Student: The target is an invasion associated locus B family protein from Rhodospirillales.

Target sequence: MVLINPLEHLKTIASCCLFLIATSSVATAQQQAPQRSTERYGNWAAHCTVNEPLSCYIVHNVTLGENPTPVLNLAVGRPDNNTAGITTLILTLPLGIRLPEGFSLEVGPQLKRQYPFIRCLRTGCQSEIQIDNELLNSFKSQNEGRVVFFDAVKKKIAIPFSLKGFTKAFGRVTNP

Starting binder: MLKPKIIRIIETKKELDEFLKKLEKEQSKGFDVEYKVKYVDGEYEVYLKGDLSKENYEKLMAL

Predicted complex (target, then binder):
């Protein structure tokens, strides 16, 4: 009969409540992510925090047809606590590529630079490129560039990308 | 004008002819990818254009 042990049922309910309270603490931590808005500048999008601290990063995705998964992702931003004023380009290519040669970044007649891949995540193989003045000037002055790499069987592939709207989008990175 | 989506870079005429033969065989079966070839700095650049589904992209990359 349930009335014989009413206190044990209350202890069980309280134990479940303590477990639920701990679960609620985890869920509350997930609500701390900053809200961002999107602004479009040609083929580049700026993603900016809507509240302080203000920051923006910019993105260009190269997709094929109706497939939303990009074959090339370019992201430009500044790390948190950027006391040095460093701006980084993160370049992502799909999984299943040859790594030892890295890739070539080619922009206009004069910019041709080789970079290594530094990691592969589920989303692709990545490089981190510190943006210097020569790279920045090429990105601002050209309408397009390309990334040249090798696939898994050493076929040489180039993926072109757009720089239309880059200069305006980059202004959001530097002046959020 | 449609922008190229992907570029295959090929060093020799023999390899180019082999690639184009494979591509044209697939086109005859209904594979909807167009191409143009340019010779740039000692290499053949095959500019591939089309509205590629995931399946068609994988087929293209297998050639």
């Amino acid at each position: 009969m349930v009335l014989i042990n009413p206190l044990e049922h209350l202890k069980t309910i309280a134990s479940c409540c303590l477990f639920l309270i701990a679960t609620s603490s985890v869920a509350t931590a997930q609500q701390q992510a900053p809200q961002r808005s999107t602004e479009r500048y040609g083929n580049w999008a700026a993603h900016c925090t809507v509240n302080e601290p203000l920051s923006c990063y910019i993105v260009h995705n190269v997709t094929l047809g109706e497939n939303p998964t990009p074959v090339l992702n370019l992201a430009v931003g500044r790390p948190d606590n950027n006391t040095a004023g460093i701006t980084t380009l993160i370049l992502t290519l799909p999984l299943g590529i040859r790594l030892p040669e890295g890739f070539s970044l080619e922009v206009g007649p004069q910019l041709k630079r080789q970079y290594p891949f530094i990691r592969c995540l589920r989303t692709g193989c990545q490089s981190e490129i510190q943006i210097d003045n020569e790279l920045l000037n090429s990105f601002k002055s050209q309408n397009e560039g390309r990334v040249v790499f090798f696939d898994a069987v050493k076929k040489k592939i180039a993926i072109p990308f757009s720089l239309k709207g880059f200069t305006k989008a980059f202004g959001r990175v530097t002046n959020p | 004008m449609l922008k190229p989506k992907i570029i295959r870079i090929i060093e020799t005429k023999k390899e180019l002819d082999e690639f184009l033969k494979k591509l044209e065989k697939e086109q005859s079966k209904g594979f909807d990818v167009e191409y143009k070839v340019k010779y740039v700095d000692g290499e053949y650049e095959v500019y591939l254009k089309g509205d590629l589904s995931k399946e068609n992209y994988e087929k293209l990359m297998a050639l």

All structures and binding outcomes here come from prediction, not measurement. What does E45Y/K54Y/L63Y do to the binder?

Tutor: Predicted affinity is far lower. Before, the binder's strand residue Glu45 forms a salt bridge with the target's Arg146, Lys54 grazes target Asn67, and Leu63 hydrogen-bonds to the backbone of target Lys155. Tyrosine cannot supply that salt bridge, but the variant has no reliable pose, so the cause is uncertain.

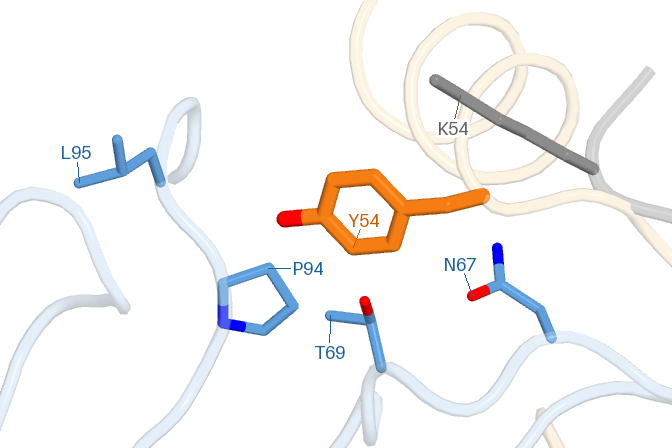
K54Y near target Asn67, Thr69, Pro94 and Leu95, with the old side chain gray, the new one orange and target residues blue. Only one of the repeated predictions is pictured each time, with dashes for its possible hydrogen bonds; the text counts only contacts that most of the models share.

Student: What about P4V/E45P/L52M/K54R?

Tutor: It is inferior by the score. Pro45 gives up the bridge to target Arg146, and proline generally suits strands poorly. In a binder loop, Met52 loses leucine's packing against target Leu64, while Val4 and Arg54 only brush the target.

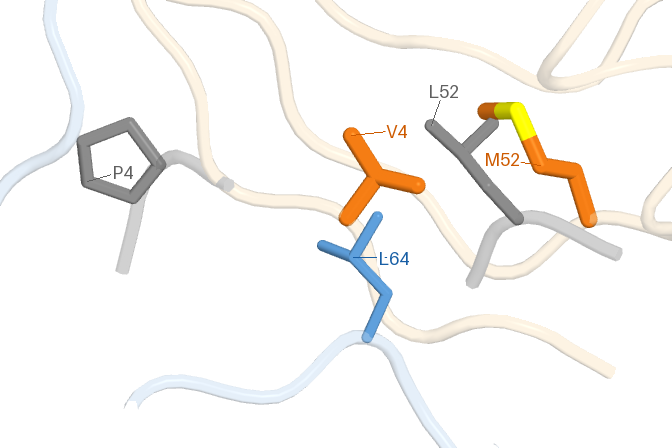
P4V and L52M near target Leu64, with the old binder overlaid on the new pose.

Student: And K3E/D51S/L52M?

Tutor: It is predicted to be neutral, so the starting design remains the incumbent. Glu3 removes a positive charge near the target's Lys164, and Ser51 hydrogen-bonds to target Glu66, without net benefit. Here Met52 does rest against target Leu64, so methionine can fill that role.

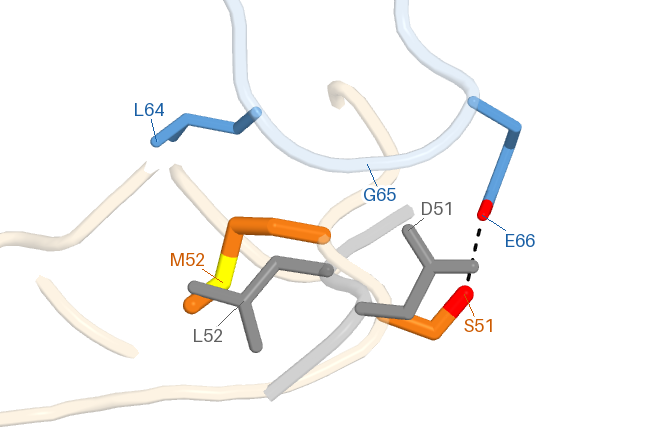
L52M and D51S beside target Leu64, Gly65 and Glu66.

Student: How does K5F/I7M/Y57L fare?

Tutor: It is less likely to bind, by the model. Phe5 lies against target Pro160, where lysine met Leu64, and Met7 keeps the backbone hydrogen bond to target Ala158. In the binder's second helix, Tyr57 spans target Leu64 and Val71, but the smaller leucine reaches only Leu64. That loss may outweigh the packing gained elsewhere.

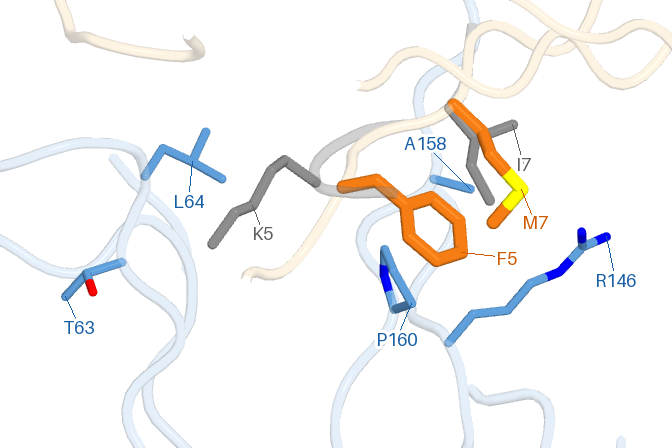
I7M and K5F with target Thr63, Leu64, Arg146, Ala158 and Pro160.

Student: What happens with L2F/I6L/E11D?

Tutor: Predicted affinity is higher, and this becomes the incumbent. The binder's Leu2 had no stable contact, whereas Phe2 settles against target His60, Val62, Pro160, Phe161 and Ser162. Leu6 turns a glancing contact into packing on target Leu64 and Ile157, and Asp11 stays clear. An aromatic ring covering a largely nonpolar patch is a plausible cause, though no change is tested alone.

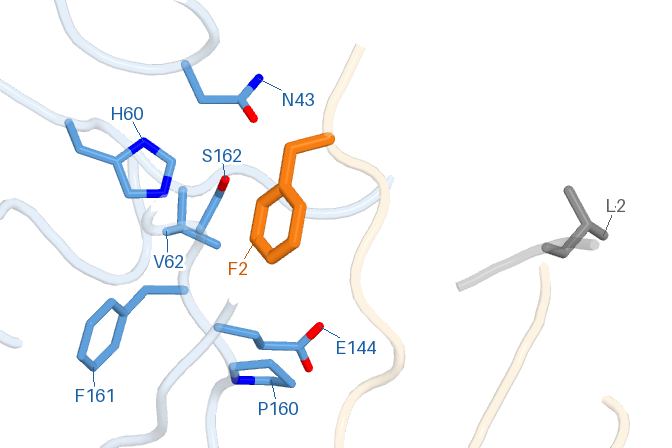
L2F near target His60, Val62, Pro160, Phe161 and Ser162, with the old binder overlaid on the new pose.

Student: And D51N/L63P?

Tutor: The pair is predicted to be strongly deleterious. Asn51 removes a negative charge near target Glu66, but Pro63 no longer touches target Lys155. The binder's Phe2, Pro4 and Leu6 also lose packing on target Val62, Pro160 and Leu64, respectively, which suggests a wider shift.

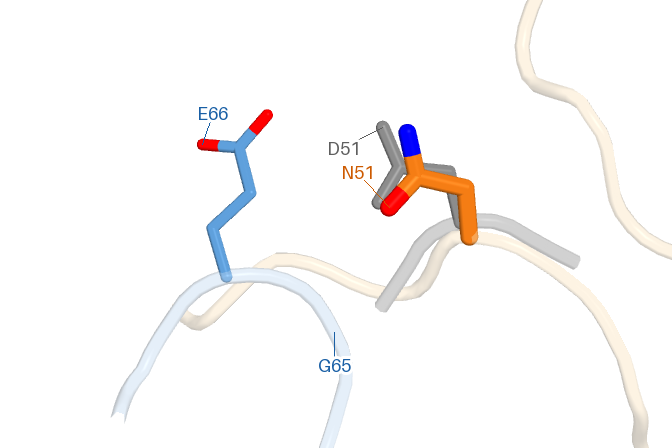
D51N beside target Gly65 and Glu66.

Student: What of F2M/D51K/K54H?

Tutor: It is far inferior by the score, with no dependable pose. Lys51 could in principle attract target Glu66, and Lys54 had little contact to lose. Removing the binder's well-packed Phe2 ring is the likelier problem.

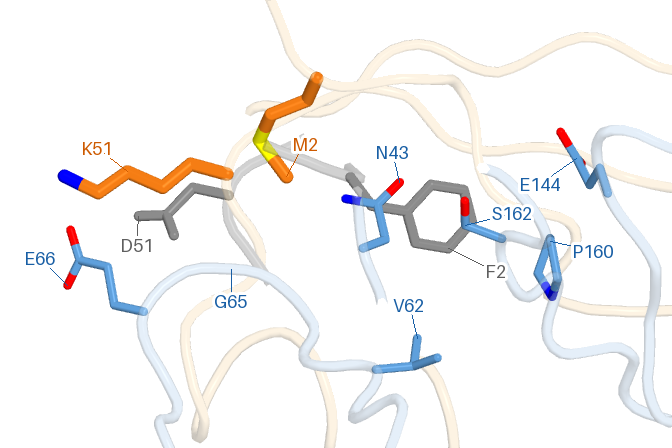
F2M and D51K near target Val62, Glu66 and Pro160, with the variant overlaid on the earlier pose.

Student: How about Y47H/L52D?

Tutor: Predicted affinity is lower. His47 loses a faint contact with target Arg146. Asp52 moves to target Gly65 and Glu66, gaining a backbone hydrogen bond, but neither it nor the binder's Leu6 now covers target Leu64. Polar contacts seem a poor substitute for that nonpolar packing.

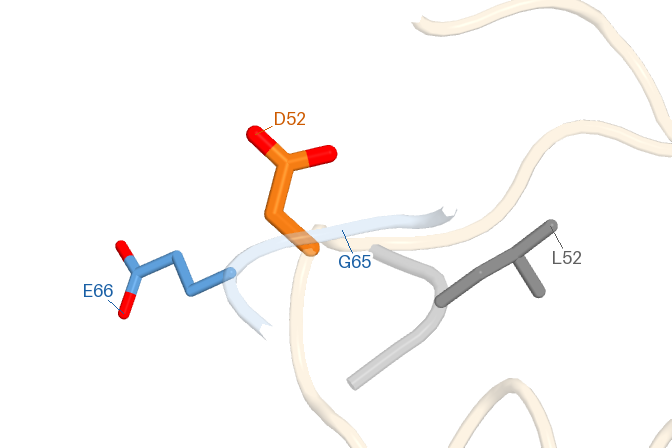
L52D by target Gly65 and Glu66, with the old binder overlaid on the new pose.

Student: What does K3N/K5W do?

Tutor: It is superior by the score and is carried forward. Asn3 just reaches target Gly65, and Trp5 skims target Pro160 much as lysine did. These contacts do not explain the gain.

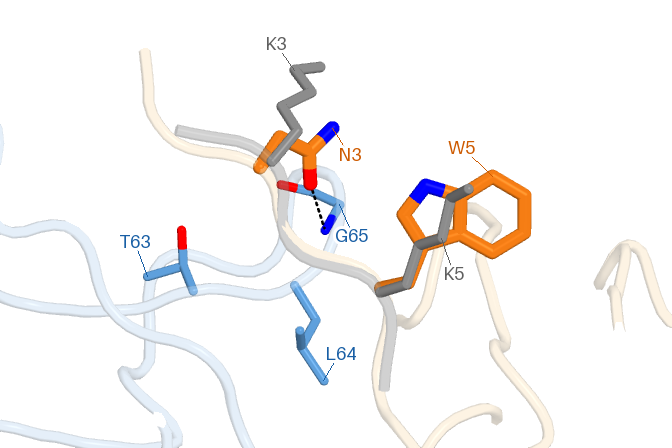
K5W and K3N near target Thr63, Leu64 and Gly65.

Student: And I9N/Y57D/L63H?

Tutor: The model finds it much less likely to bind and cannot place it reliably. The binder's Ile9 had packed against target Lys156 and paired with its backbone, Tyr57 covered target Leu64 and Val71, and Leu63 bonded to target Lys155. Polar replacements probably strip away useful packing.

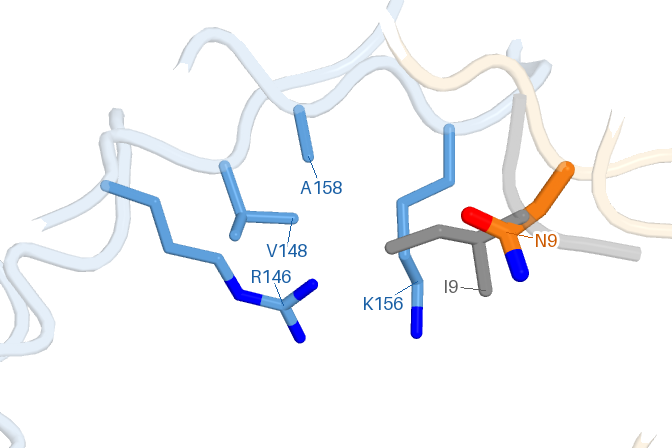
I9N with target Arg146, Val148, Lys156 and Ala158.

Student: What about N3L/K54L?

Tutor: Predicted affinity is much lower. Leu3 loses the light touch on target Gly65, and Leu54 still grazes target Asn67. The damage may be indirect, since the binder's Phe2 slips off target Val62, Glu144 and Pro160.

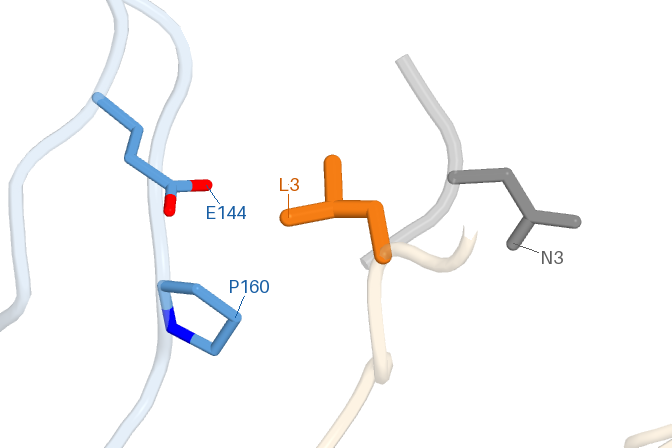
N3L near target Glu144 and Pro160, with the old binder overlaid on the new pose.

Student: How does R8E/I9E fare?

Tutor: It is predicted to be severely deleterious, and no convincing pose emerges. The binder's Arg8 and Ile9 lie against target Lys155 and Lys156, so glutamates might seem complementary. However, both original residues pack on those lysines, whose stems are nonpolar, and that may matter more than charge.

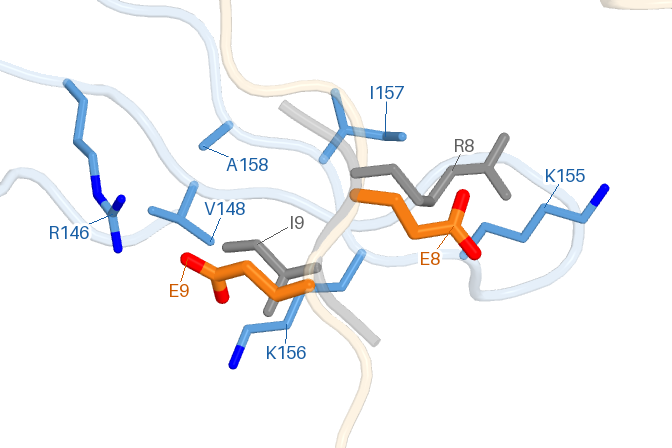
I9E and R8E near target Lys155, Lys156 and Ala158, with the variant overlaid on the earlier pose.

Student: And F2L/L6Y/Y47H/G50A?

Tutor: By the score, it is greatly inferior. Leu2 retains target Phe161 and Ser162 but loses Val62, Glu144 and Pro160. Tyr6 lies on target Ile157 instead of Leu64, while His47 and Ala50 make no lasting contact. Reduced coverage of both nonpolar patches is a likely cause.

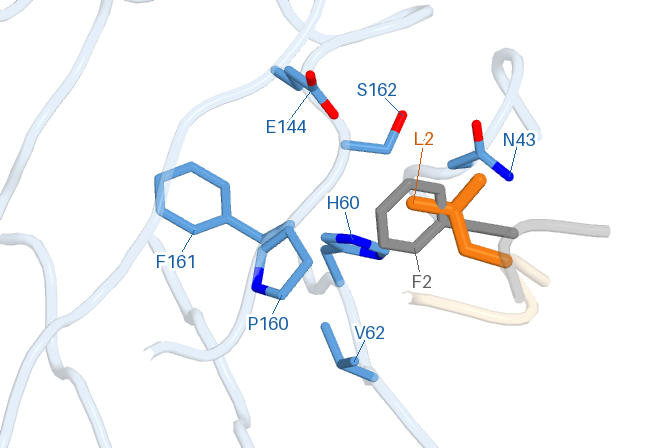
F2L with target His60, Val62, Glu144, Pro160, Phe161 and Ser162.

Student: What happens with P4Y/I9L/E43N/L52K?

Tutor: It is far less likely to bind, by the model. Leu9 preserves the contacts with target Lys156, but Asn43 forfeits the salt bridge to it. Tyr4 loses proline's packing on target Val62 and Pro160, and Lys52 trades target Leu64 for a backbone bond to Gly65. Any of these losses could contribute.

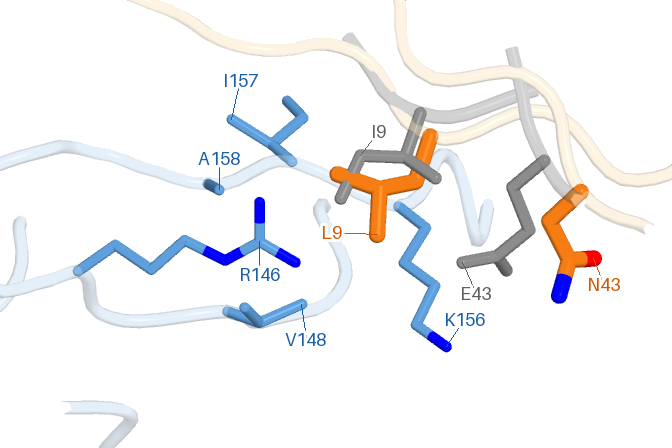
I9L and E43N near target Val148, Lys156 and Ala158.

Student: What of F2M/N3A/I7A?

Tutor: Predicted affinity falls sharply. Met2 and Ala3 have no stable target contact, so the ring's whole footprint disappears. Ala7 keeps the backbone bond to target Ala158 but no longer packs on it or Pro160. Strand pairing alone appears insufficient.

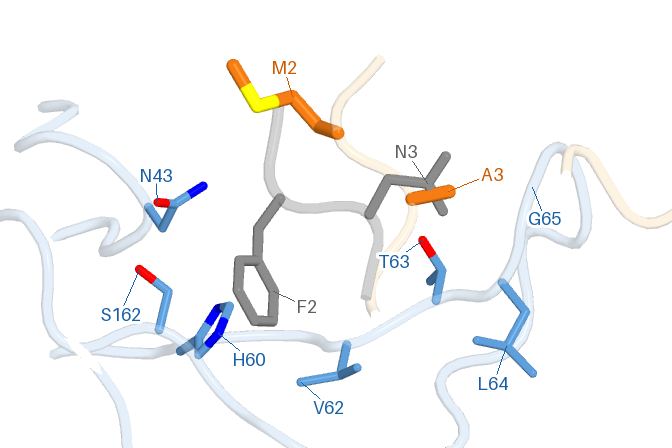
F2M and N3A near target His60, Val62, Gly65 and Ser162.

Student: And W5P/F31L/Y39K/K49Y?

Tutor: This is predicted to be beneficial and replaces the incumbent. Pro5 packs against target Pro160, which tryptophan only skimmed, and may stiffen the binder's loop. The other changes make no steady target contact, although the binder's Asp51 no longer sits near the like charge of target Glu66. The credit cannot be divided.

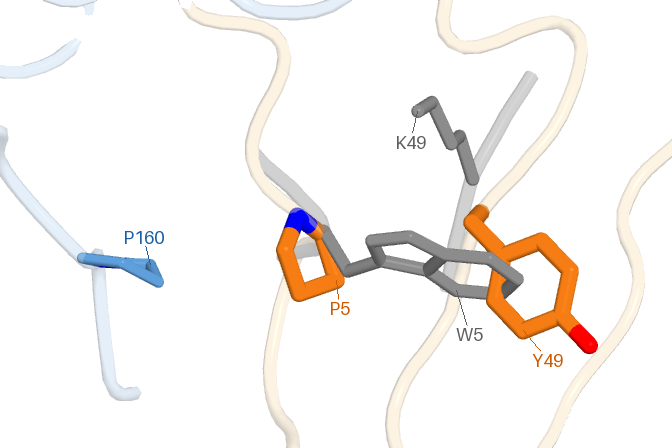
W5P and K49Y, with target Pro160.

Student: How about E45R/L52I/K54T?

Tutor: It is markedly inferior by the score. Ile52 still packs on target Leu64, and Thr54 gains a hydrogen bond to target Asn67. But Arg45 puts a positive charge beside target Arg146, probably turning attraction into repulsion, and the binder's Pro5 leaves target Pro160.

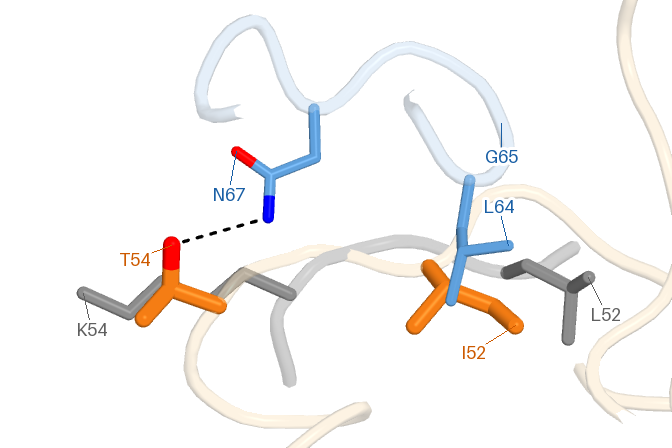
L52I and K54T near target Leu64, Gly65 and Asn67.

Student: Which design is best overall?

Tutor: The one carrying L2F/K3N/K5P/I6L/E11D/F31L/Y39K/K49Y. Its predicted affinity is far higher than the starting design's, and its interface is modelled with confidence.

Final binder: MFNPPLIRIIDTKKELDEFLKKLEKEQSKGLDVEYKVKKVDGEYEVYLYGDLSKENYEKLMAL

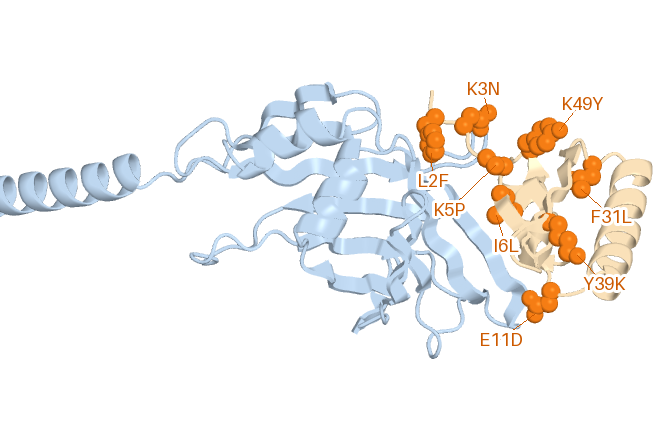
The final complex, with the target pale blue, the binder pale orange and side chains differing from the start as orange spheres.

Student: What does this target want from a binder?

Tutor: The predictions favor a binder strand that pairs with target Ala158 and Lys156 through residues like Ile7 and Ile9, which also supply nonpolar packing. Ahead of that strand, they favor aromatic Phe2 on the target's patch around Val62, Pro160 and Phe161, with Pro4 and Pro5 against Pro160.

The binder's Leu6, Leu52 and Tyr57 provide nonpolar cover for target Leu64, with Tyr57 also reaching Val71. Its acidic Glu43 and Glu45 complement target Lys156 and Arg146, and its last three residues hydrogen-bond with target Lys155.

Although the changes always come in groups, the predictions argue against replacing the binder's Phe2 with leucine or methionine, putting polar residues at its position 9 or charges at 52, shrinking Tyr57, or giving up either salt bridge.